# Antibody edits against a bacterial GNAT-family acetyltransferase

The target is a bacterial acetyltransferase of the GNAT family.

Target sequence: MSSDSAIRLRPGRASDIDAVREIERVSADRFRGTPDAWIADDEPTAPQLLAERAAQGALIVACEADDAPVASIIFRPVEDGLYIEQVDVLPSHAGRRIGAALIDAVADAARARGASALTLSTFRDVPWNAPWYARLGFEVLDVLTPGLAAIRAAHEARGLDESRRVFMRRPVL

Starting antibody Fv, numbered sequentially along each chain: VH: QVQLVQSGAEVKKPGASVKVSCKASGYKFTSSNIVWVRQAPGQGLEWMGDLHQPRDKTFYSENFKGRVTMTRDTSTSTVYMELSSLRSEDTAVYYCARARIQDGSLNHWGQGTLVTVSS VL: DIQMTQSPSSLSASVGDRVTITCQASQDIFDYLSWYQQKPGKAPKLLIYYAKLLEDGVPSRFSGSGSGQDYTLTISSLQPEDFATYYCLQIQSLPKTFGQGTKLEIK

Computed backbone of the complex, before any changes:
């Protein structure tokens, strides 16, 4: 019927790493023509980091019927939550709620692991960033925990403009 | 291949300035940071400062405040480190390094530039 | 500013030995630590990033461990080419700070 019926989520594995890095690279093209156009030329997540996330059960991919990855998400524990480090969907598969499904899969992992929330950081005013996460039930944090504050400091040390970014949290029910 | 090629050795008198160049190739020049590190003879590594290329911002070690300036020329993919009011203790090898934005690690280094300050 | 205290300052060991080198940060650096190897007359080379991740092309006898303020580089079976000076670098925040170095010498 529609190509939507062919998408399913599974644990990511080492053989997916090249595809995941390509998804990240292609997805970043959305930033061209914005004040953050440099993101489009940034390197994808390091292969060794993706391998570690896969080994920890912290890489999830969305795949077509032929098992080709079209979207991915990685996360790690930060305090009592799971911090979403990266979520990307190929532009060819945008608008099909695949990103939302990946985030819900992380919520399932959080319940299984006893984590109380999902957290992330993102651009405040980019439509596919904070506004999109808000529609998925995330709320902006006014006060950061020590773990999230450390992430903010590391972002600043690496050149991200944290004045244009927010941290957000969604409880896991 | 990512390469950082630095300018050649310099001999300077106290009170002069030196400008070391670092030409980058093999990657999108403005999508990574450049870090300057020096090493005096027989000593450890000392962070001098960062040039954060996406936002064209510089951050300097307090040990060099007022004496170090880092600039870039995007048309030649070259960064520069200028150290003014040279003293004998500024005799060192000066390195540029590419910093991955993902993790901040210094994954590619220039070959180093020896600057000797002698009267 | 975050100070990095590296131990020992120097160390003698034999080929085949297991070697450990430690770095202690003055505050939590949340695994934002990298390890470098430097041979005489050469630029430093990245070994380990994010405390534990092995840089591509680095032999698996090198490993990183630790968390919080305390981090360790381990060489599981020392080889002749491993005699060098080793540095940690914290990159949690500016100013970035190196440990003072550990010179590993042949016994």

All structures and binding outcomes described here come from computation rather than measurement.

## 1. Heavy-chain S31->K

Our model estimates that heavy-chain S31->K greatly diminishes binding. This CDR-H1 serine rests against target D41, so a lysine might seem a natural partner. Yet the candidate cannot be placed on the target with confidence, leaving no contacts to explain the loss. The starting design remains the current lead.

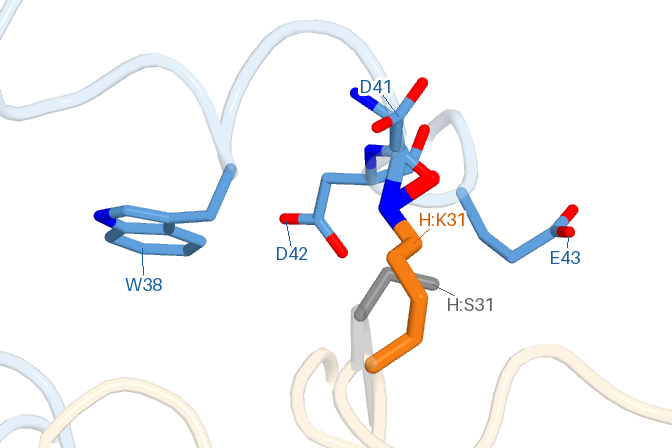
Heavy-chain S31->K near target W38, D41, D42 and E43, with the old side chain gray, the new one orange and target residues blue. The close-ups each come from a single predicted structure, whose polar contacts are dashed; the text goes by what most predictions agree on, which may be fewer bonds.

## 2. Light-chain F30->M and Y32->V

If we introduce light-chain F30->M and Y32->V, we predict much looser binding. The original CDR-L1 rings lie against a target helix, at A150 and A154 respectively. Small alanines may need broad partners to cover them, but the candidate's placement is uncertain and the edits cannot be separated. Neither is kept.

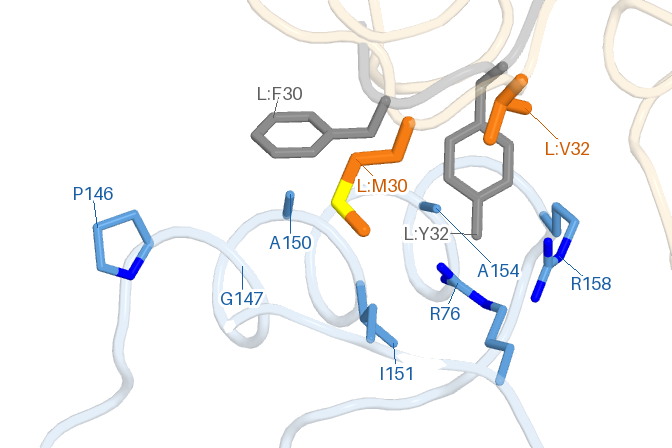
Light-chain F30->M and Y32->V near target P146, G147, A150 and A154.

## 3. Heavy-chain R98->I and light-chain Y32->F

When heavy-chain R98->I and light-chain Y32->F are applied, binding is expected to weaken. The CDR-H3 arginine has no stable target contact, while the tyrosine covers target A154. No reliable complex emerges, so the cost could lie in altered loop support, the missing hydroxyl or both. The current lead stands.

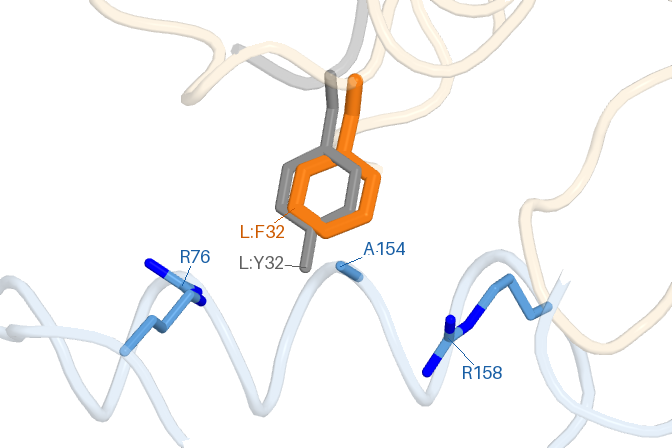
Light-chain Y32->F near target R76, A154 and R158.

## 4. Heavy-chain S31->V and light-chain K52->H

Edited by heavy-chain S31->V and light-chain K52->H, the antibody is predicted to bind more strongly. Valine keeps the contact with target D41 and adds target W38, whose ring suits a nonpolar neighbour. In CDR-L2, where lysine has no consistent partner, histidine meets target E52 and hydrogen-bonds to it.

Heavy-chain Q102 also gains a hydrogen bond to the target E43 backbone. Either edit could account for the improvement, and both enter the current lead.

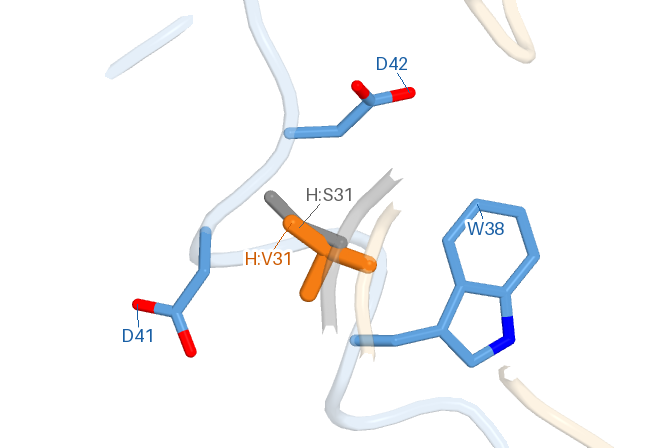
Heavy-chain S31->V near target W38, D41 and D42.

## 5. Light-chain L54->M

Our model estimates that light-chain L54->M leaves binding about the same. The CDR-L2 leucine hydrogen-bonds through its backbone to target Q48, which methionine only grazes, and light-chain Y49 loses contact with target A46. These contacts appear dispensable, and the edit is not kept.

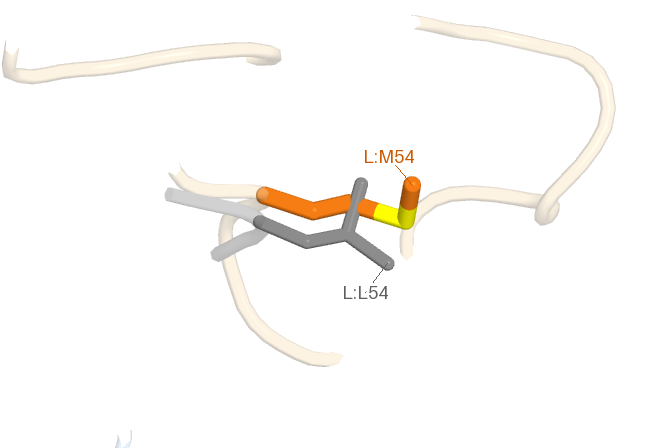
Light-chain L54->M, with no target residue near enough to draw.

## 6. Light-chain Q92->I

If we introduce light-chain Q92->I, we predict much tighter binding. This CDR-L3 position gives up a hydrogen bond to the target A150 backbone, but still lies against A150 and keeps its backbone-to-backbone bond with target A154. A nonpolar side chain plausibly suits this alanine-rich helix better than an amide that is costly to strip of water.

Elsewhere, light-chain F30 reaches target P146 and G147, and heavy-chain H52 meets target R158, although some other contacts with target A46, Q48 and R158 lapse. The candidate becomes the current lead.

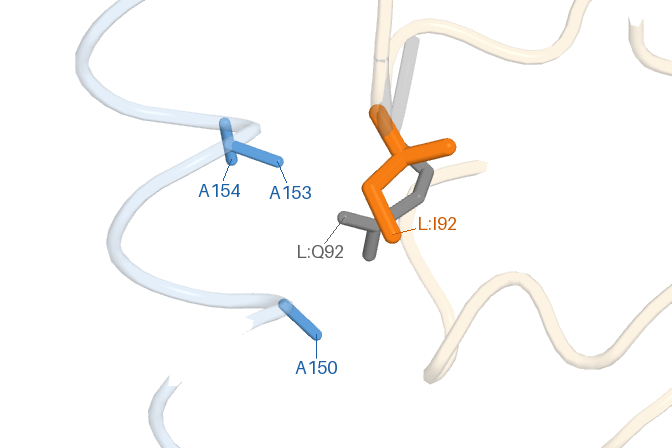
Light-chain Q92->I near target A150, A153 and A154.

## 7. Heavy-chain H52->F

When heavy-chain H52->F is applied, predicted binding persists nearly unchanged. Both rings at this CDR-H2 position cover target A157, R158 and G159, but phenylalanine cannot keep the hydrogen bond to the A157 backbone. New bonds from heavy-chain R55 to target G159 and heavy-chain Q102 to target R158 may compensate. Histidine stays.

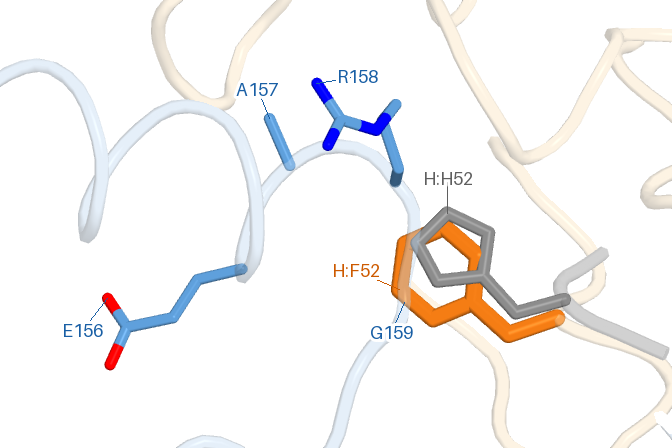
Heavy-chain H52->F near target E156, A157, R158 and G159.

## 8. Heavy-chain Q102->K

Edited by heavy-chain Q102->K, the antibody is expected to bind more strongly. The CDR-H3 glutamine touches target T45 and hydrogen-bonds to the loop backbone at target E43, P44 and A46. Lysine keeps the E43 bond, leans on P44 and forms salt bridges with target E24 and D42.

Its positive charge probably suits this acidic patch better than a neutral amide does. The backbone bond from light-chain L54 to target Q48 also returns. The edit joins the current lead.

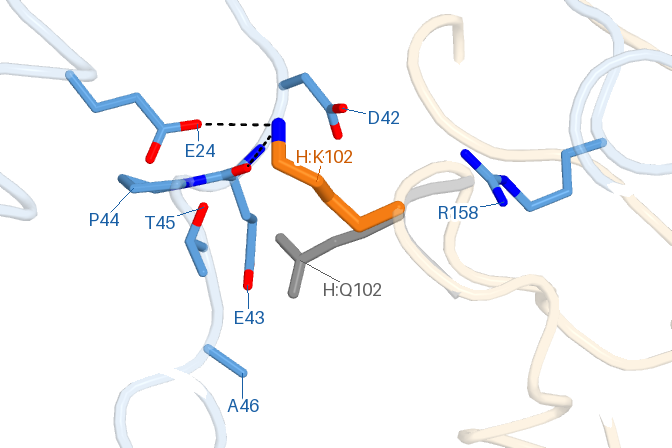
Heavy-chain Q102->K near target E24 and the target loop from D42 to A46.

## 9. Heavy-chain H52->F and light-chain I91->T

Our model estimates that heavy-chain H52->F with light-chain I91->T sharply diminishes binding. Phenylalanine again loses the bond to target A157, now lying along target R158 to L160. In CDR-L3, threonine, like isoleucine, only brushes A157. Heavy-chain K102 loses its hold on target E24, E43 and P44.

The earlier tolerance of phenylalanine casts suspicion on threonine, which may disturb packing between the antibody loops. The current lead has since changed, however, so the cause is not isolated. Both edits are discarded.

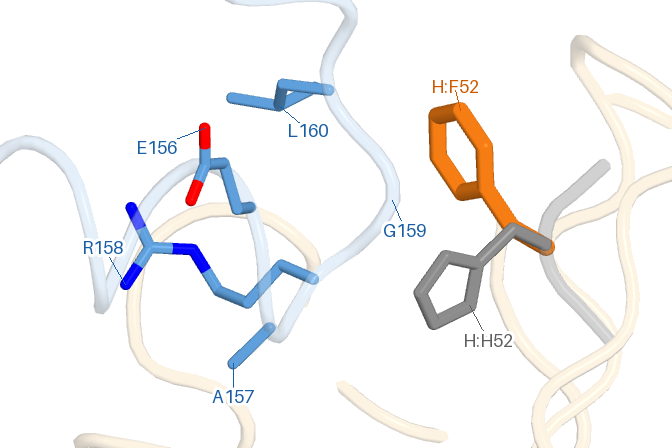
Heavy-chain H52->F near target A157, R158, G159 and L160.

## 10. Heavy-chain P54->D and light-chain Y50->V

If we introduce heavy-chain P54->D and light-chain Y50->V, we predict looser binding. The CDR-H2 proline sits against target W38, whereas aspartate gives up that contact and approaches target D161, probably with some repulsion. Heavy-chain R55 also leaves D161. In CDR-L2, valine loses tyrosine's faint contact with target R158, so either edit may contribute. Neither is kept.

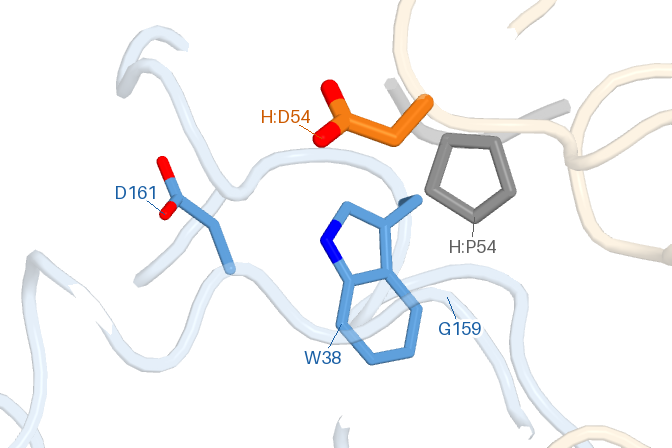
Heavy-chain P54->D near target W38, G159 and D161.

## 11. Heavy-chain R55->P

When heavy-chain R55->P is applied, modelled binding holds roughly steady. Proline loses arginine's contact with target D161, and heavy-chain P54 parts from target W38. Neighbouring heavy-chain Q53 now meets W38 and hydrogen-bonds to the target G159 backbone, suggesting that CDR-H2 can redistribute its contacts. The current lead is unchanged.

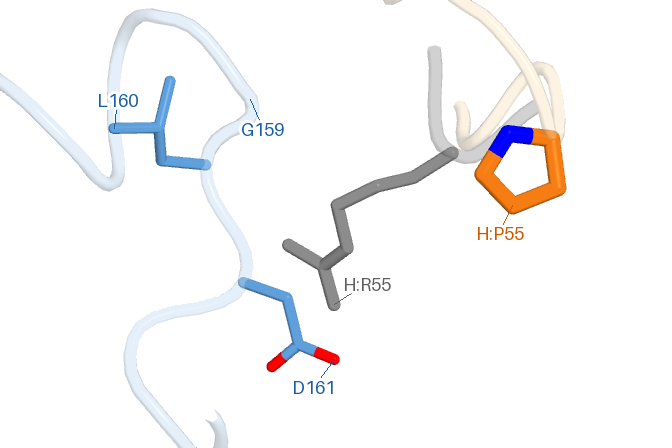
Heavy-chain R55->P near target G159, L160 and D161.

## 12. Heavy-chain K102->H

Edited by heavy-chain K102->H, the antibody is predicted to bind less strongly. The salt bridges to target E24 and D42 vanish, along with the contacts at target E43 and P44, and histidine instead hydrogen-bonds through its backbone to target R158. Shorter and mostly neutral, it probably lacks the reach and charge for this patch. Lysine stays.

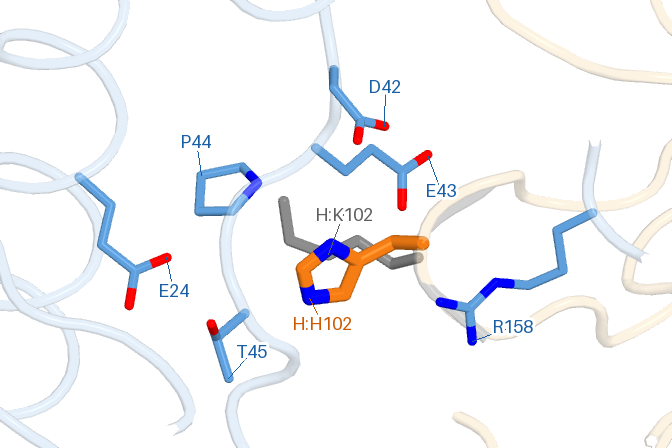
Heavy-chain K102->H near target E24, D42, E43, P44 and R158.

## 13. Heavy-chain D103->N and light-chain L94->N

Our model estimates that heavy-chain D103->N with light-chain L94->N makes little difference to binding. The CDR-H3 position only skims target R158 in either form, while the CDR-L3 asparagine loses most of leucine's contact with target A157. Gains elsewhere, including a salt bridge between heavy-chain R100 and target E43, may offset this. Neither edit is carried forward.

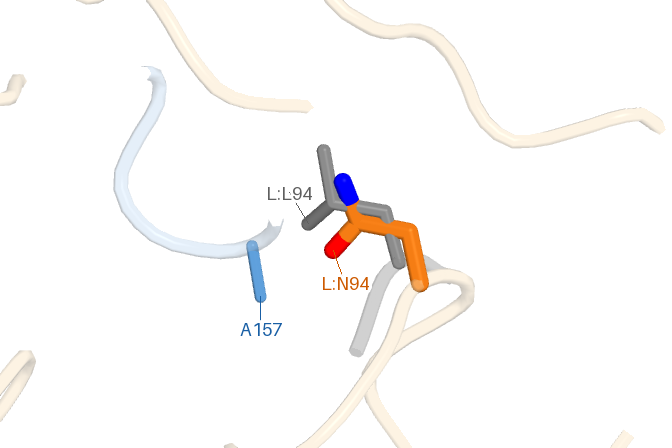
Light-chain L94->N near target A157.

## 14. Light-chain F30->Y and I91->F

If we introduce light-chain F30->Y and I91->F, we predict essentially steady binding. Tyrosine keeps target A150 but loses target P146 and G147, and the new phenylalanine, like isoleucine, scarcely reaches target A157. The added bulk brings no evident benefit, and the current lead stands.

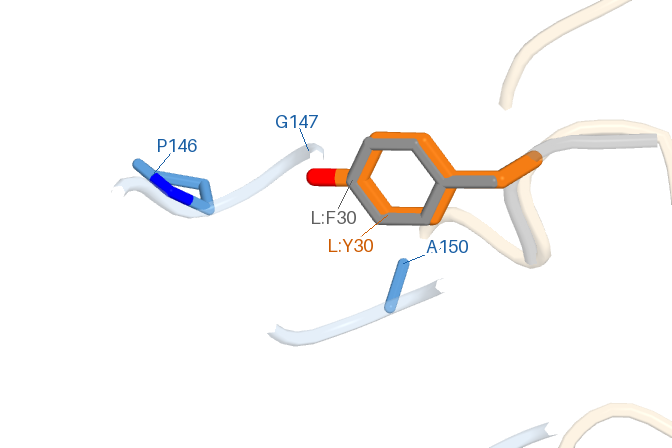
Light-chain F30->Y near target P146, G147 and A150.

## 15. Heavy-chain H52->D and D103->Y

When heavy-chain H52->D and D103->Y are applied, binding is expected to weaken. Aspartate loses histidine's contacts with target A157 and R158 and only grazes target G159. Tyrosine settles against target E43 and A46, bonding to the latter's backbone, but heavy-chain K102 loses its salt bridges.

The missing ring or the disturbed lysine could explain the decline, which comes despite a new bridge from heavy-chain R100 to target E43. Neither edit is kept.

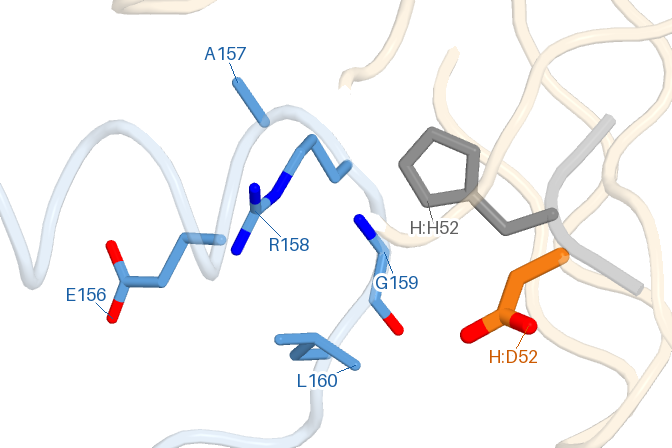
Heavy-chain H52->D near target A157, R158, G159 and L160.

## The final design and what the target favors

The best design is candidate 8, which carries heavy-chain S31->V and Q102->K with light-chain K52->H and Q92->I. It is predicted to bind far more strongly than the starting antibody, and its interface is modelled with confidence.

Final sequence: VH: QVQLVQSGAEVKKPGASVKVSCKASGYKFTVSNIVWVRQAPGQGLEWMGDLHQPRDKTFYSENFKGRVTMTRDTSTSTVYMELSSLRSEDTAVYYCARARIKDGSLNHWGQGTLVTVSS VL: DIQMTQSPSSLSASVGDRVTITCQASQDIFDYLSWYQQKPGKAPKLLIYYAHLLEDGVPSRFSGSGSGQDYTLTISSLQPEDFATYYCLQIISLPKTFGQGTKLEIK

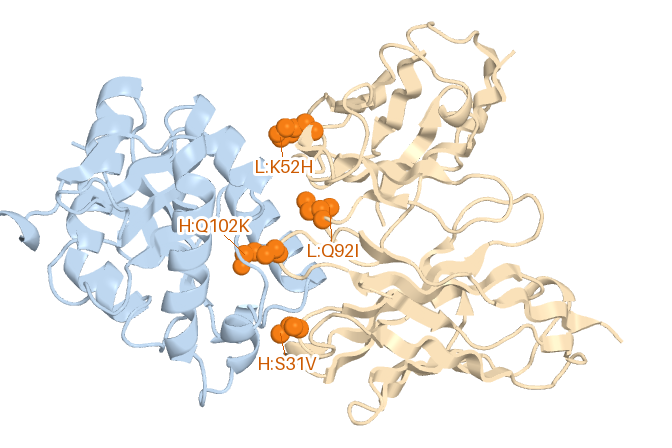
The final complex, with the target pale blue, the antibody pale orange and side chains that differ from the start as orange spheres.

The predictions favor nonpolar cover for the target helix around A150 and A154, supplied by isoleucine at light-chain 92 and aromatic rings at light-chain 30 and 32. At target E24 and D42 they favor a long, positive side chain, with lysine at heavy-chain 102 outperforming glutamine and histidine.

Around target W38, the preferred design places nonpolar heavy-chain V31, P54 and I101, while heavy-chain K28 pairs with target D41. Light-chain H52 hydrogen-bonds to target E52, though its benefit cannot be separated from that of heavy-chain V31. A ring at heavy-chain 52 appears to suit target R158 and G159.

The predictions disfavor lysine at heavy-chain 31 and changes that pull heavy-chain K102 from its acidic partners. More tentatively, since the evidence comes from paired edits, they argue against acidic residues at heavy-chain 52 and 54, threonine at light-chain 91 and removal of the CDR-L1 rings.